Engineer: The target is protein diaphanous homolog 1-like, from Lacertinae.
Target sequence: MLETEEGILLLARAVDPKVPSMMIDAITLLSALCILPQPVDMHEHVLVALTQRAEMDEVERFKPILDGLKSDTSVALKVACLQLINALIIPGDELDFRVHIRSELMRSGLQQILKELHTQDNEELLVHLLLFEEYAEEDSAELKNRFEEIRIEMEYPSSE
Starting minibinder sequence: SKAEAIEALREAFDRRVARNPDGKAPSSRARRRFTLLVRLMESQDAPTAEFILRLYLEALDDADDDDDQ

Analyst: All structures and changes in binding here are computed, not measured.

Engineer: Is changing binder Arg29 to His and Tyr56 to Phe bad news for binding?

Analyst: Yes, it is predicted to be. In helix 2, His29 loses arginine's salt bridges to target Asp41 and Asp93 and its hydrogen bond to the Pro91 backbone. Phe56, in helix 3, keeps tyrosine's contacts. Either substitution could be responsible, and the starting design remains the parent.

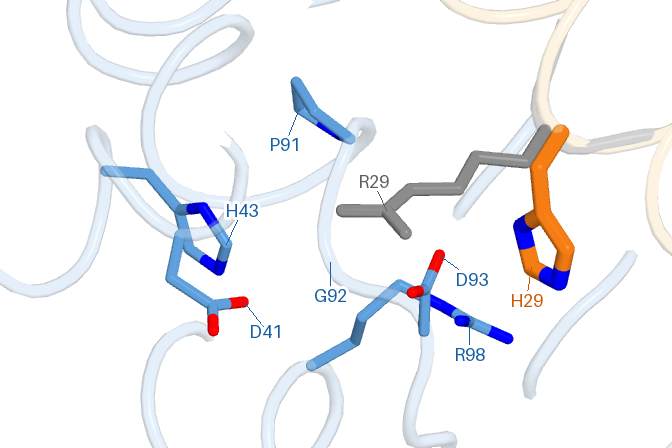
Arg29 to His near target Asp41, Pro91 and Asp93, with the old side chain gray, the new one orange and target residues blue. Here and below, any dashes link polar atoms that lie close in one sampled model; the text counts only contacts that most of the models share.

Engineer: Compare Arg32 to Ile plus Leu40 to Arg with the parent: which binds more tightly?

Analyst: The parent is predicted to, by far. The variant has no reliable placement. Both positions are in helix 2, where Arg32 hydrogen-bonds to the target backbone at Ile90 and Gly92, and Leu40 rests on target Ser31 and Ala32. Losing those bonds or burying a charge could each be costly.

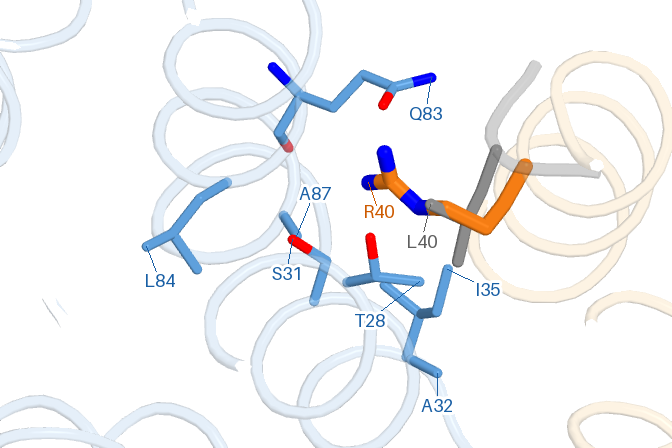
Leu40 to Arg near target Ser31, Ala32 and Ile35.

Engineer: Tell me whether Arg29 to Leu, Arg39 to Phe and Glu42 to Phe affect binding.

Analyst: They seem to: predicted binding weakens greatly. Leu29 gives up the salt bridges and lies against target Pro91. Further along helix 2, Phe39 adds target Leu131 to its contacts, while Phe42 hardly reaches the target. The whole binder shifts, so blame is hard to assign.

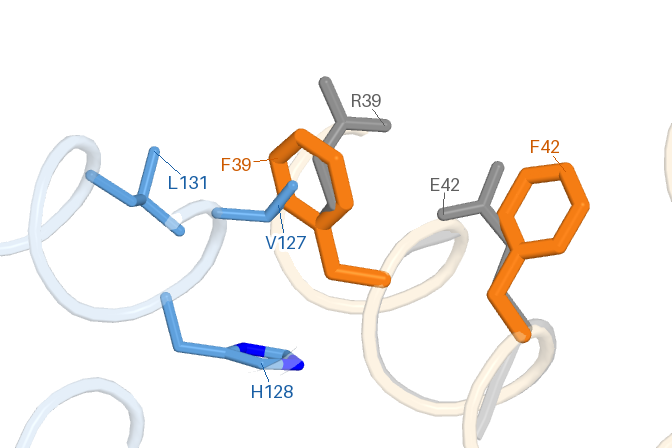
Arg39 to Phe and Glu42 to Phe near target Val127, His128 and Leu131.

Engineer: Is Leu40 to Phe with Ser43 to Ile an upgrade?

Analyst: No, it's a predicted downgrade. Both side chains touch more of the target, but Ile43 cannot make serine's hydrogen bonds to target Gln83, Glu124 and His128. Extra nonpolar contact may not repay leaving those polar groups unpartnered.

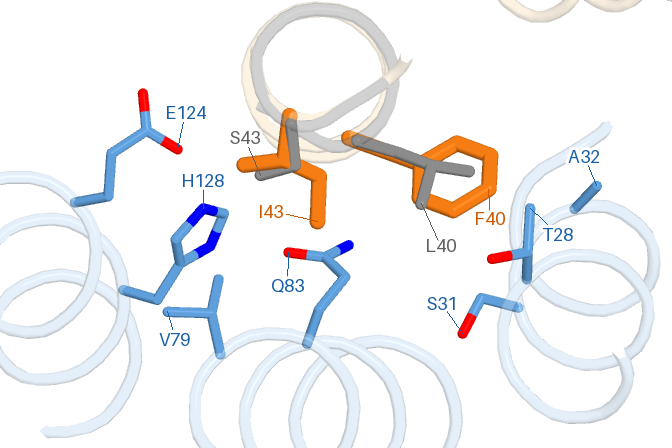
Leu40 to Phe and Ser43 to Ile near target Ala32, Gln83, Glu124 and His128.

Engineer: Is Arg33 to Lys with Asp66 to Glu bad news?

Analyst: It is neither good nor bad in the predictions, so the parent stays. Lys33, in helix 2, keeps its contact with target Ile35, reaches Pro91 and hydrogen-bonds to the target's Leu36 backbone, without evident benefit. Binder position 66 makes no lasting contact either way.

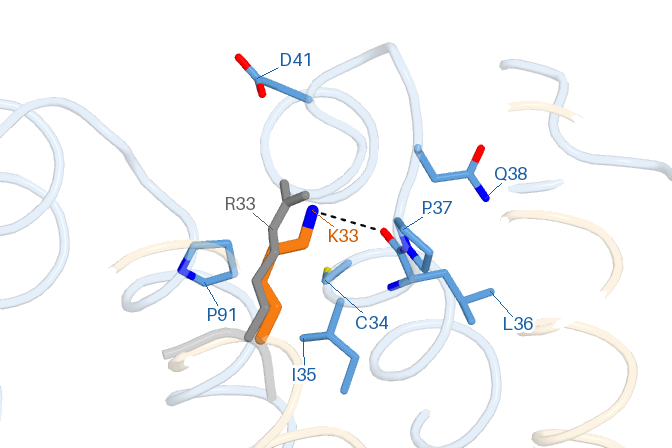
Arg33 to Lys near target Ile35, Leu36 and Pro91.

Engineer: Which binds more tightly, the parent or Leu36 to Met with Asp67 to Glu?

Analyst: The parent, as modelled. The binder's Leu36 sits in helix 2 against target Ile35, Asn86, Ile90 and Pro91. Methionine trades Pro91 for Ala87, and its flexible chain may fit this largely nonpolar patch less snugly. Binder position 67 stays clear of the target.

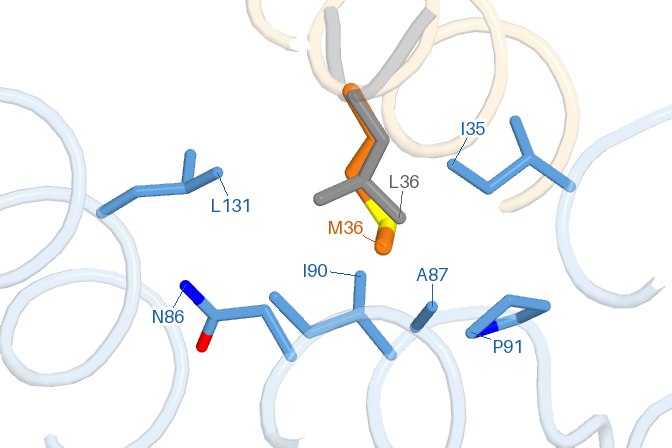
Leu36 to Met near target Ile35, Ala87, Ile90 and Pro91.

Engineer: Do Leu36 to Gln and Ser43 to Ala affect binding?

Analyst: They seem to: computed binding weakens. Gln36 brings a polar amide to that patch and keeps only target Ile35 and Ile90. Ala43 lacks serine's hydroxyl and loses its hydrogen bonds. Both plausibly contribute.

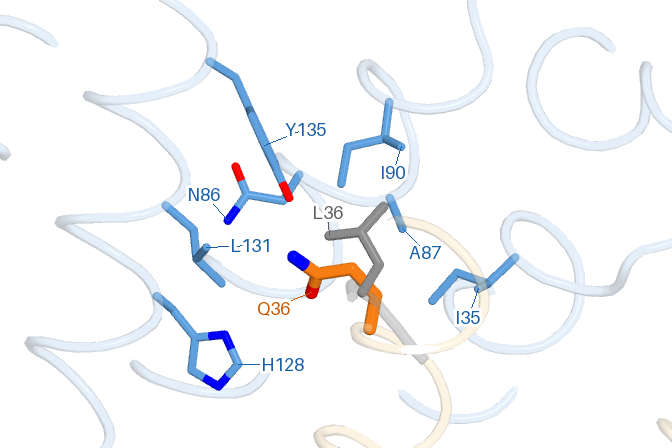
Leu36 to Gln near target Ile35, Asn86 and Ile90.

Engineer: Is Gln44 to Thr with Leu55 to Phe an upgrade?

Analyst: No, it's a predicted downgrade. Loop position 44 only grazes the target, and Phe55 in helix 3 meets target Leu36 as leucine does. The binder's own Leu36 loses target Asn86, but the contacts offer no clear explanation.

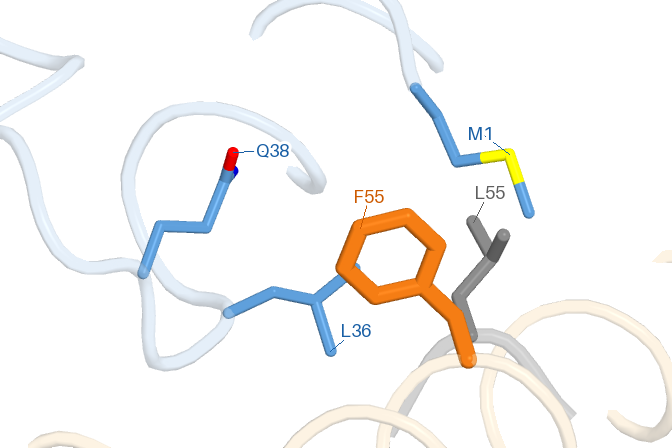
Leu55 to Phe near target Met1, Leu36 and Gln38.

Engineer: Is Ile52 to Thr with Asp65 to Glu bad news?

Analyst: Yes, very bad news in the predictions. Neither helix 3 position has a firm target contact, yet binder Leu36 loses target Asn86 and binder Ser43 loses its bond to Glu124. Perhaps the smaller, polar threonine unsettles the binder's own packing.

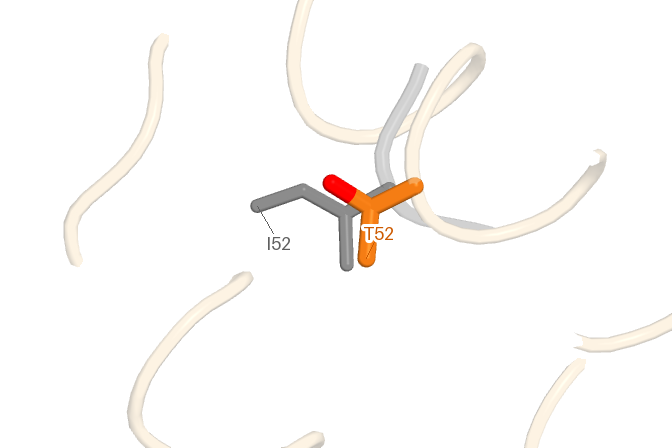
Ile52 to Thr, with no target residue close enough to be drawn.

Engineer: How do Gln44 to Met, Tyr56 to Phe and Ala63 to Ile together compare with the parent?

Analyst: The parent is predicted to bind far more tightly. Of these positions, only Tyr56 rests firmly on the target, at Leu36 and Pro37. Both variants with Phe56 fare worse, but this one has no trustworthy placement to reveal a cause.

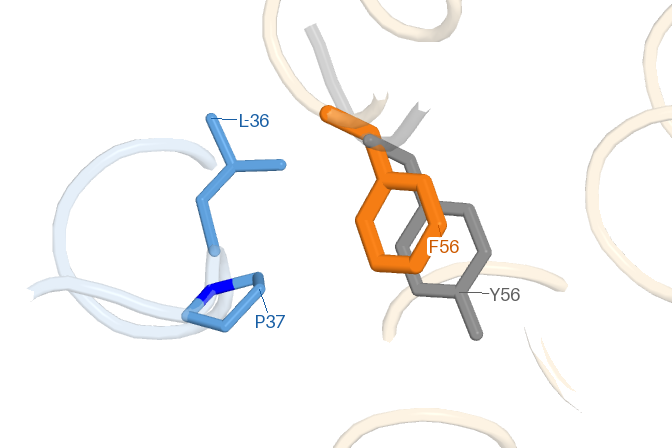
Tyr56 to Phe near target Leu36 and Pro37.

Engineer: Tell me whether Leu37 to Val and Gln44 to Thr affect binding.

Analyst: They seem to: modelled binding weakens. In helix 2, the shorter Val37 keeps target Ile35 but misses target Leu36, as does binder Leu55 now. Reach may matter here, although Thr44 also appears in an earlier weaker variant.

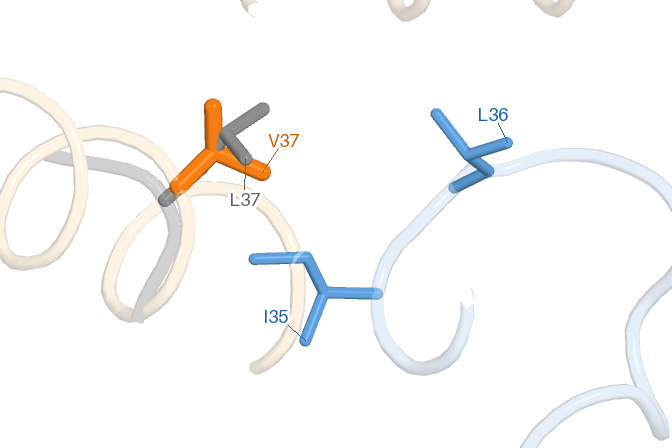
Leu37 to Val near target Ile35 and Leu36.

Engineer: Is Arg33 to Lys with Ala63 to Leu an upgrade?

Analyst: Yes, it's a predicted upgrade, and it becomes the parent. Lys33 repeats its contacts from the earlier neutral round. Leu63 extends from helix 3 onto the target loop at Pro37, Gln38 and Pro39, which alanine does not reach. That makes leucine the likelier source of the gain, though it never appears as a lone substitution.

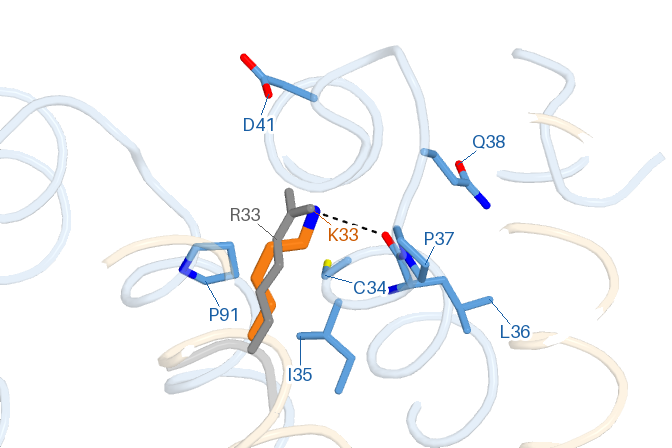
Arg33 to Lys near target Ile35, Leu36 and Pro91.

Engineer: Is Leu36 to Val with Ser43 to Trp bad news?

Analyst: Yes, the predicted loss is large. Val36 picks up target Ala87 but loses Asn86, Pro91 and Leu131. Bulky Trp43 hydrogen-bonds to target His128 but no longer to Gln83 or Glu124. One side chain may be too short and the other too large.

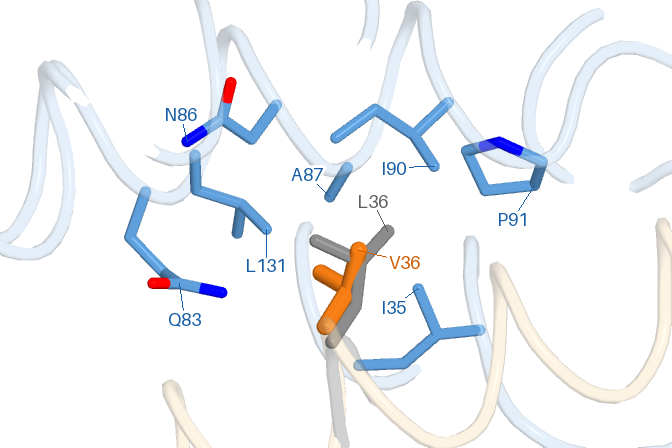
Leu36 to Val near target Ile35, Asn86, Ile90 and Pro91.

Engineer: Which binds more tightly, the parent or Arg32 to Pro, Thr35 to Asp and Leu63 to Val?

Analyst: The parent is expected to. Pro32 loses arginine's bonds to the target backbone and may distort helix 2. Asp35 puts a negative charge near an acidic stretch of the target, and Val63 only brushes target Pro37. Any of these could hurt.

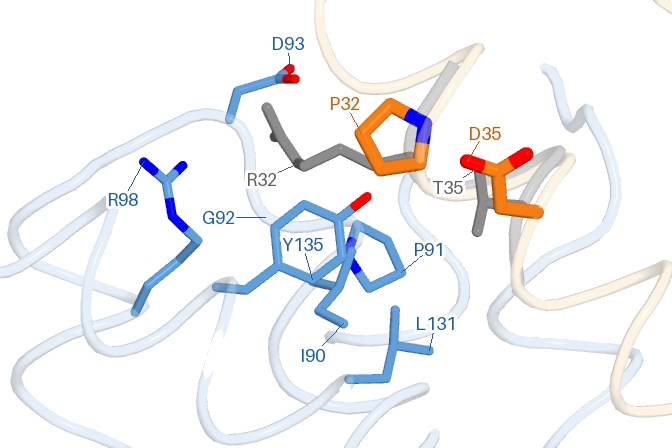
Arg32 to Pro and Thr35 to Asp near target Ile90, Gly92 and Tyr135.

Engineer: Do Leu36 to Trp and Arg39 to Gln affect binding?

Analyst: They seem to: predicted binding weakens sharply. Trp36 loses target Pro91, and Gln39 loses target His128. Binder Arg29, Arg32 and Leu40 also shed contacts, suggesting that the large ring may displace the helix.

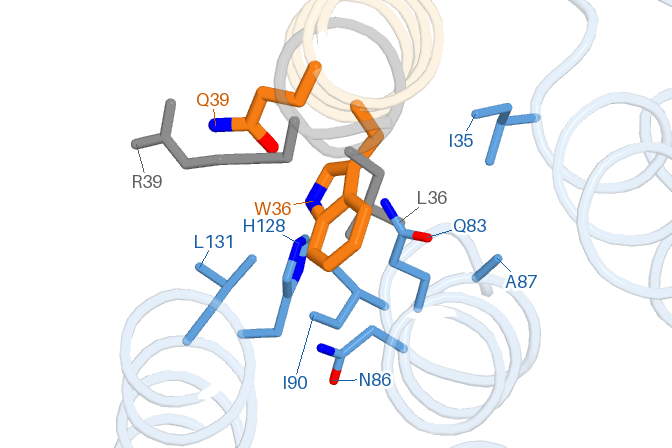
Leu36 to Trp and Arg39 to Gln near target Ile35, Ile90 and His128.

Engineer: Is Ala30 to Gln with Thr35 to Arg an upgrade?

Analyst: Yes, it's a computed upgrade, and both carry forward. In helix 2, Thr35 only skims the target, whereas Arg35 lies along target Leu131, forms a salt bridge with Glu134 and hydrogen-bonds to Tyr135. Its length and positive tip probably explain the gain, since Gln30 makes no lasting contact.

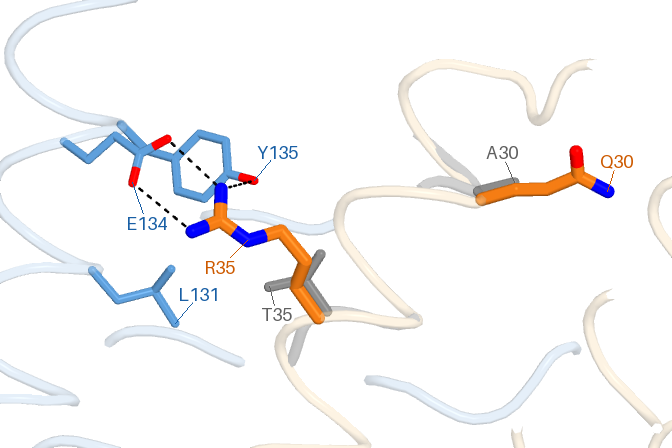
Thr35 to Arg and Ala30 to Gln, with target Leu131, Glu134 and Tyr135.

Engineer: Are Ser28 to Arg, Leu37 to Phe and Asp65 to Ala bad news?

Analyst: No, they are predicted to be good news, giving a new parent. Where serine has no partner, Arg28 in helix 2 forms salt bridges with target Glu138 and Glu142, despite the like charge of target Arg98 nearby. Binder Arg32 also pairs with Glu138. Phe37 covers target Leu36 as well as Ile35, while Ala65 stays off the target. Both charge pairing and packing may help.

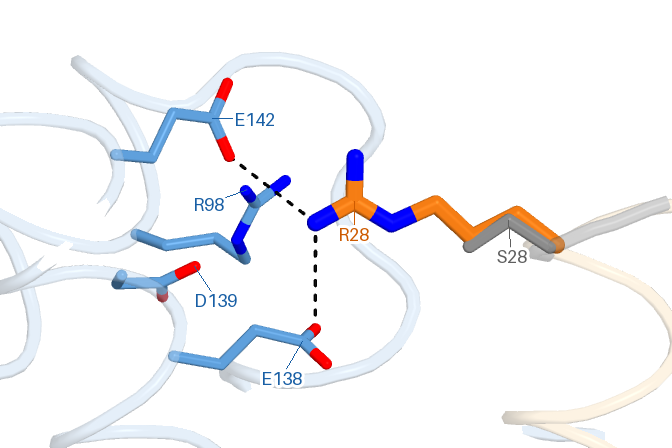
Ser28 to Arg near target Arg98, Glu138 and Glu142.

Engineer: How do Lys24 to Pro, Ala25 to Ile and Ile52 to Leu compare with the parent?

Analyst: The parent is predicted to bind more tightly. Leu52 settles against target Thr28, but binder Arg28 and Arg29 lose their salt bridges to Glu142 and Asp93, respectively. Positions 24 and 25 have no lasting target contact, so they may act by reshaping the loop before helix 2.

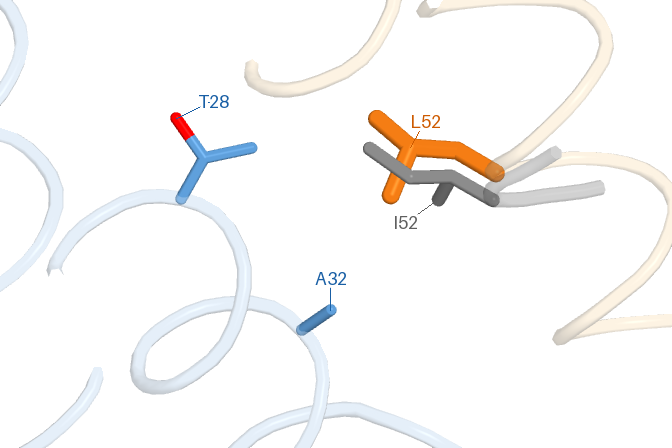
Ile52 to Leu near target Thr28 and Ala32.

Engineer: Tell me whether Arg29 to Ala and Ile52 to Leu affect binding.

Analyst: They don't appear to in the predictions, so the parent stays. Ala29 loses the salt bridges to target Asp41 and Asp93, and Leu52 only grazes target Ala32. Those bridges look dispensable here, so their loss may not explain the earlier setbacks. Leu52 seems tolerated, which points to the loop substitutions in the previous round.

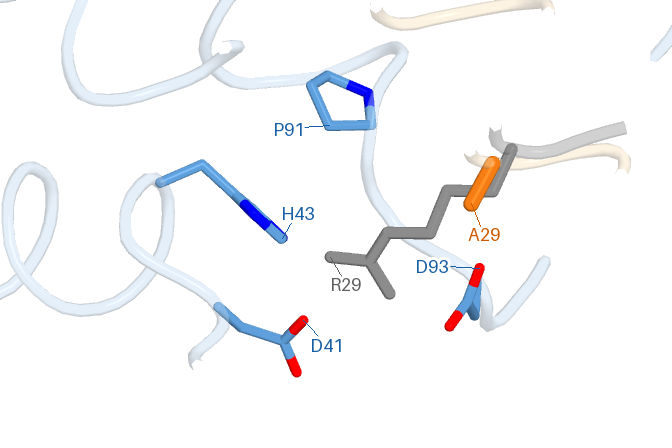
Arg29 to Ala near target Asp41 and Asp93.

Engineer: Which design is best overall?

Analyst: The parent carrying Arg28, Gln30, Lys33, Arg35, Phe37, Leu63 and Ala65, predicted to bind far better than the starting design.
Its sequence: SKAEAIEALREAFDRRVARNPDGKAPSRRQRRKFRLFVRLMESQDAPTAEFILRLYLEALDDLDADDDQ

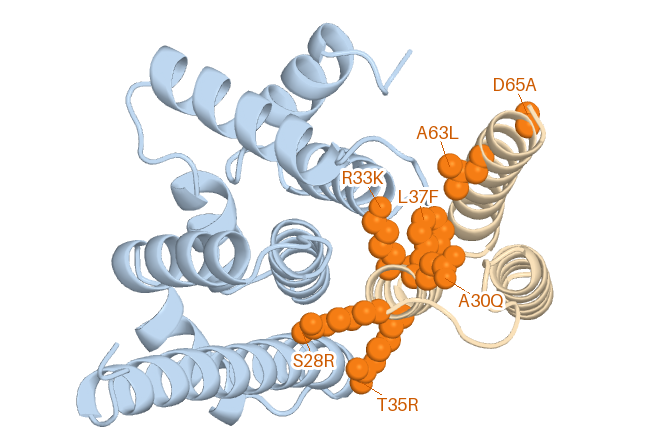
The final complex, with the target pale blue, the binder pale orange and side chains that differ from the start as orange spheres.

Engineer: What does this target want from a binder?

Analyst: The predictions favor a nonpolar center with well-placed polar partners around it. Binder Leu36, Phe37 and Leu40 surround target Ile35, while Leu55, Tyr56, Leu60 and Leu63 cover the target loop from Leu36 to Pro39. A small hydroxyl at binder position 43 suits target Gln83, Glu124 and His128. Long, positive side chains at 28, 32 and 35 meet target Glu134, Glu138 and Glu142, with Arg32 also bonding to the backbone. Arg39 against target His128 looks worth keeping, while Arg29 seems less essential.

The predictions argue against replacing binder Leu36 or Ser43, shortening 37 or 63, placing a charge at 40 or an acid at 35, making 52 polar, and putting proline in or just before helix 2. Every round combines substitutions, so these individual preferences remain inferences.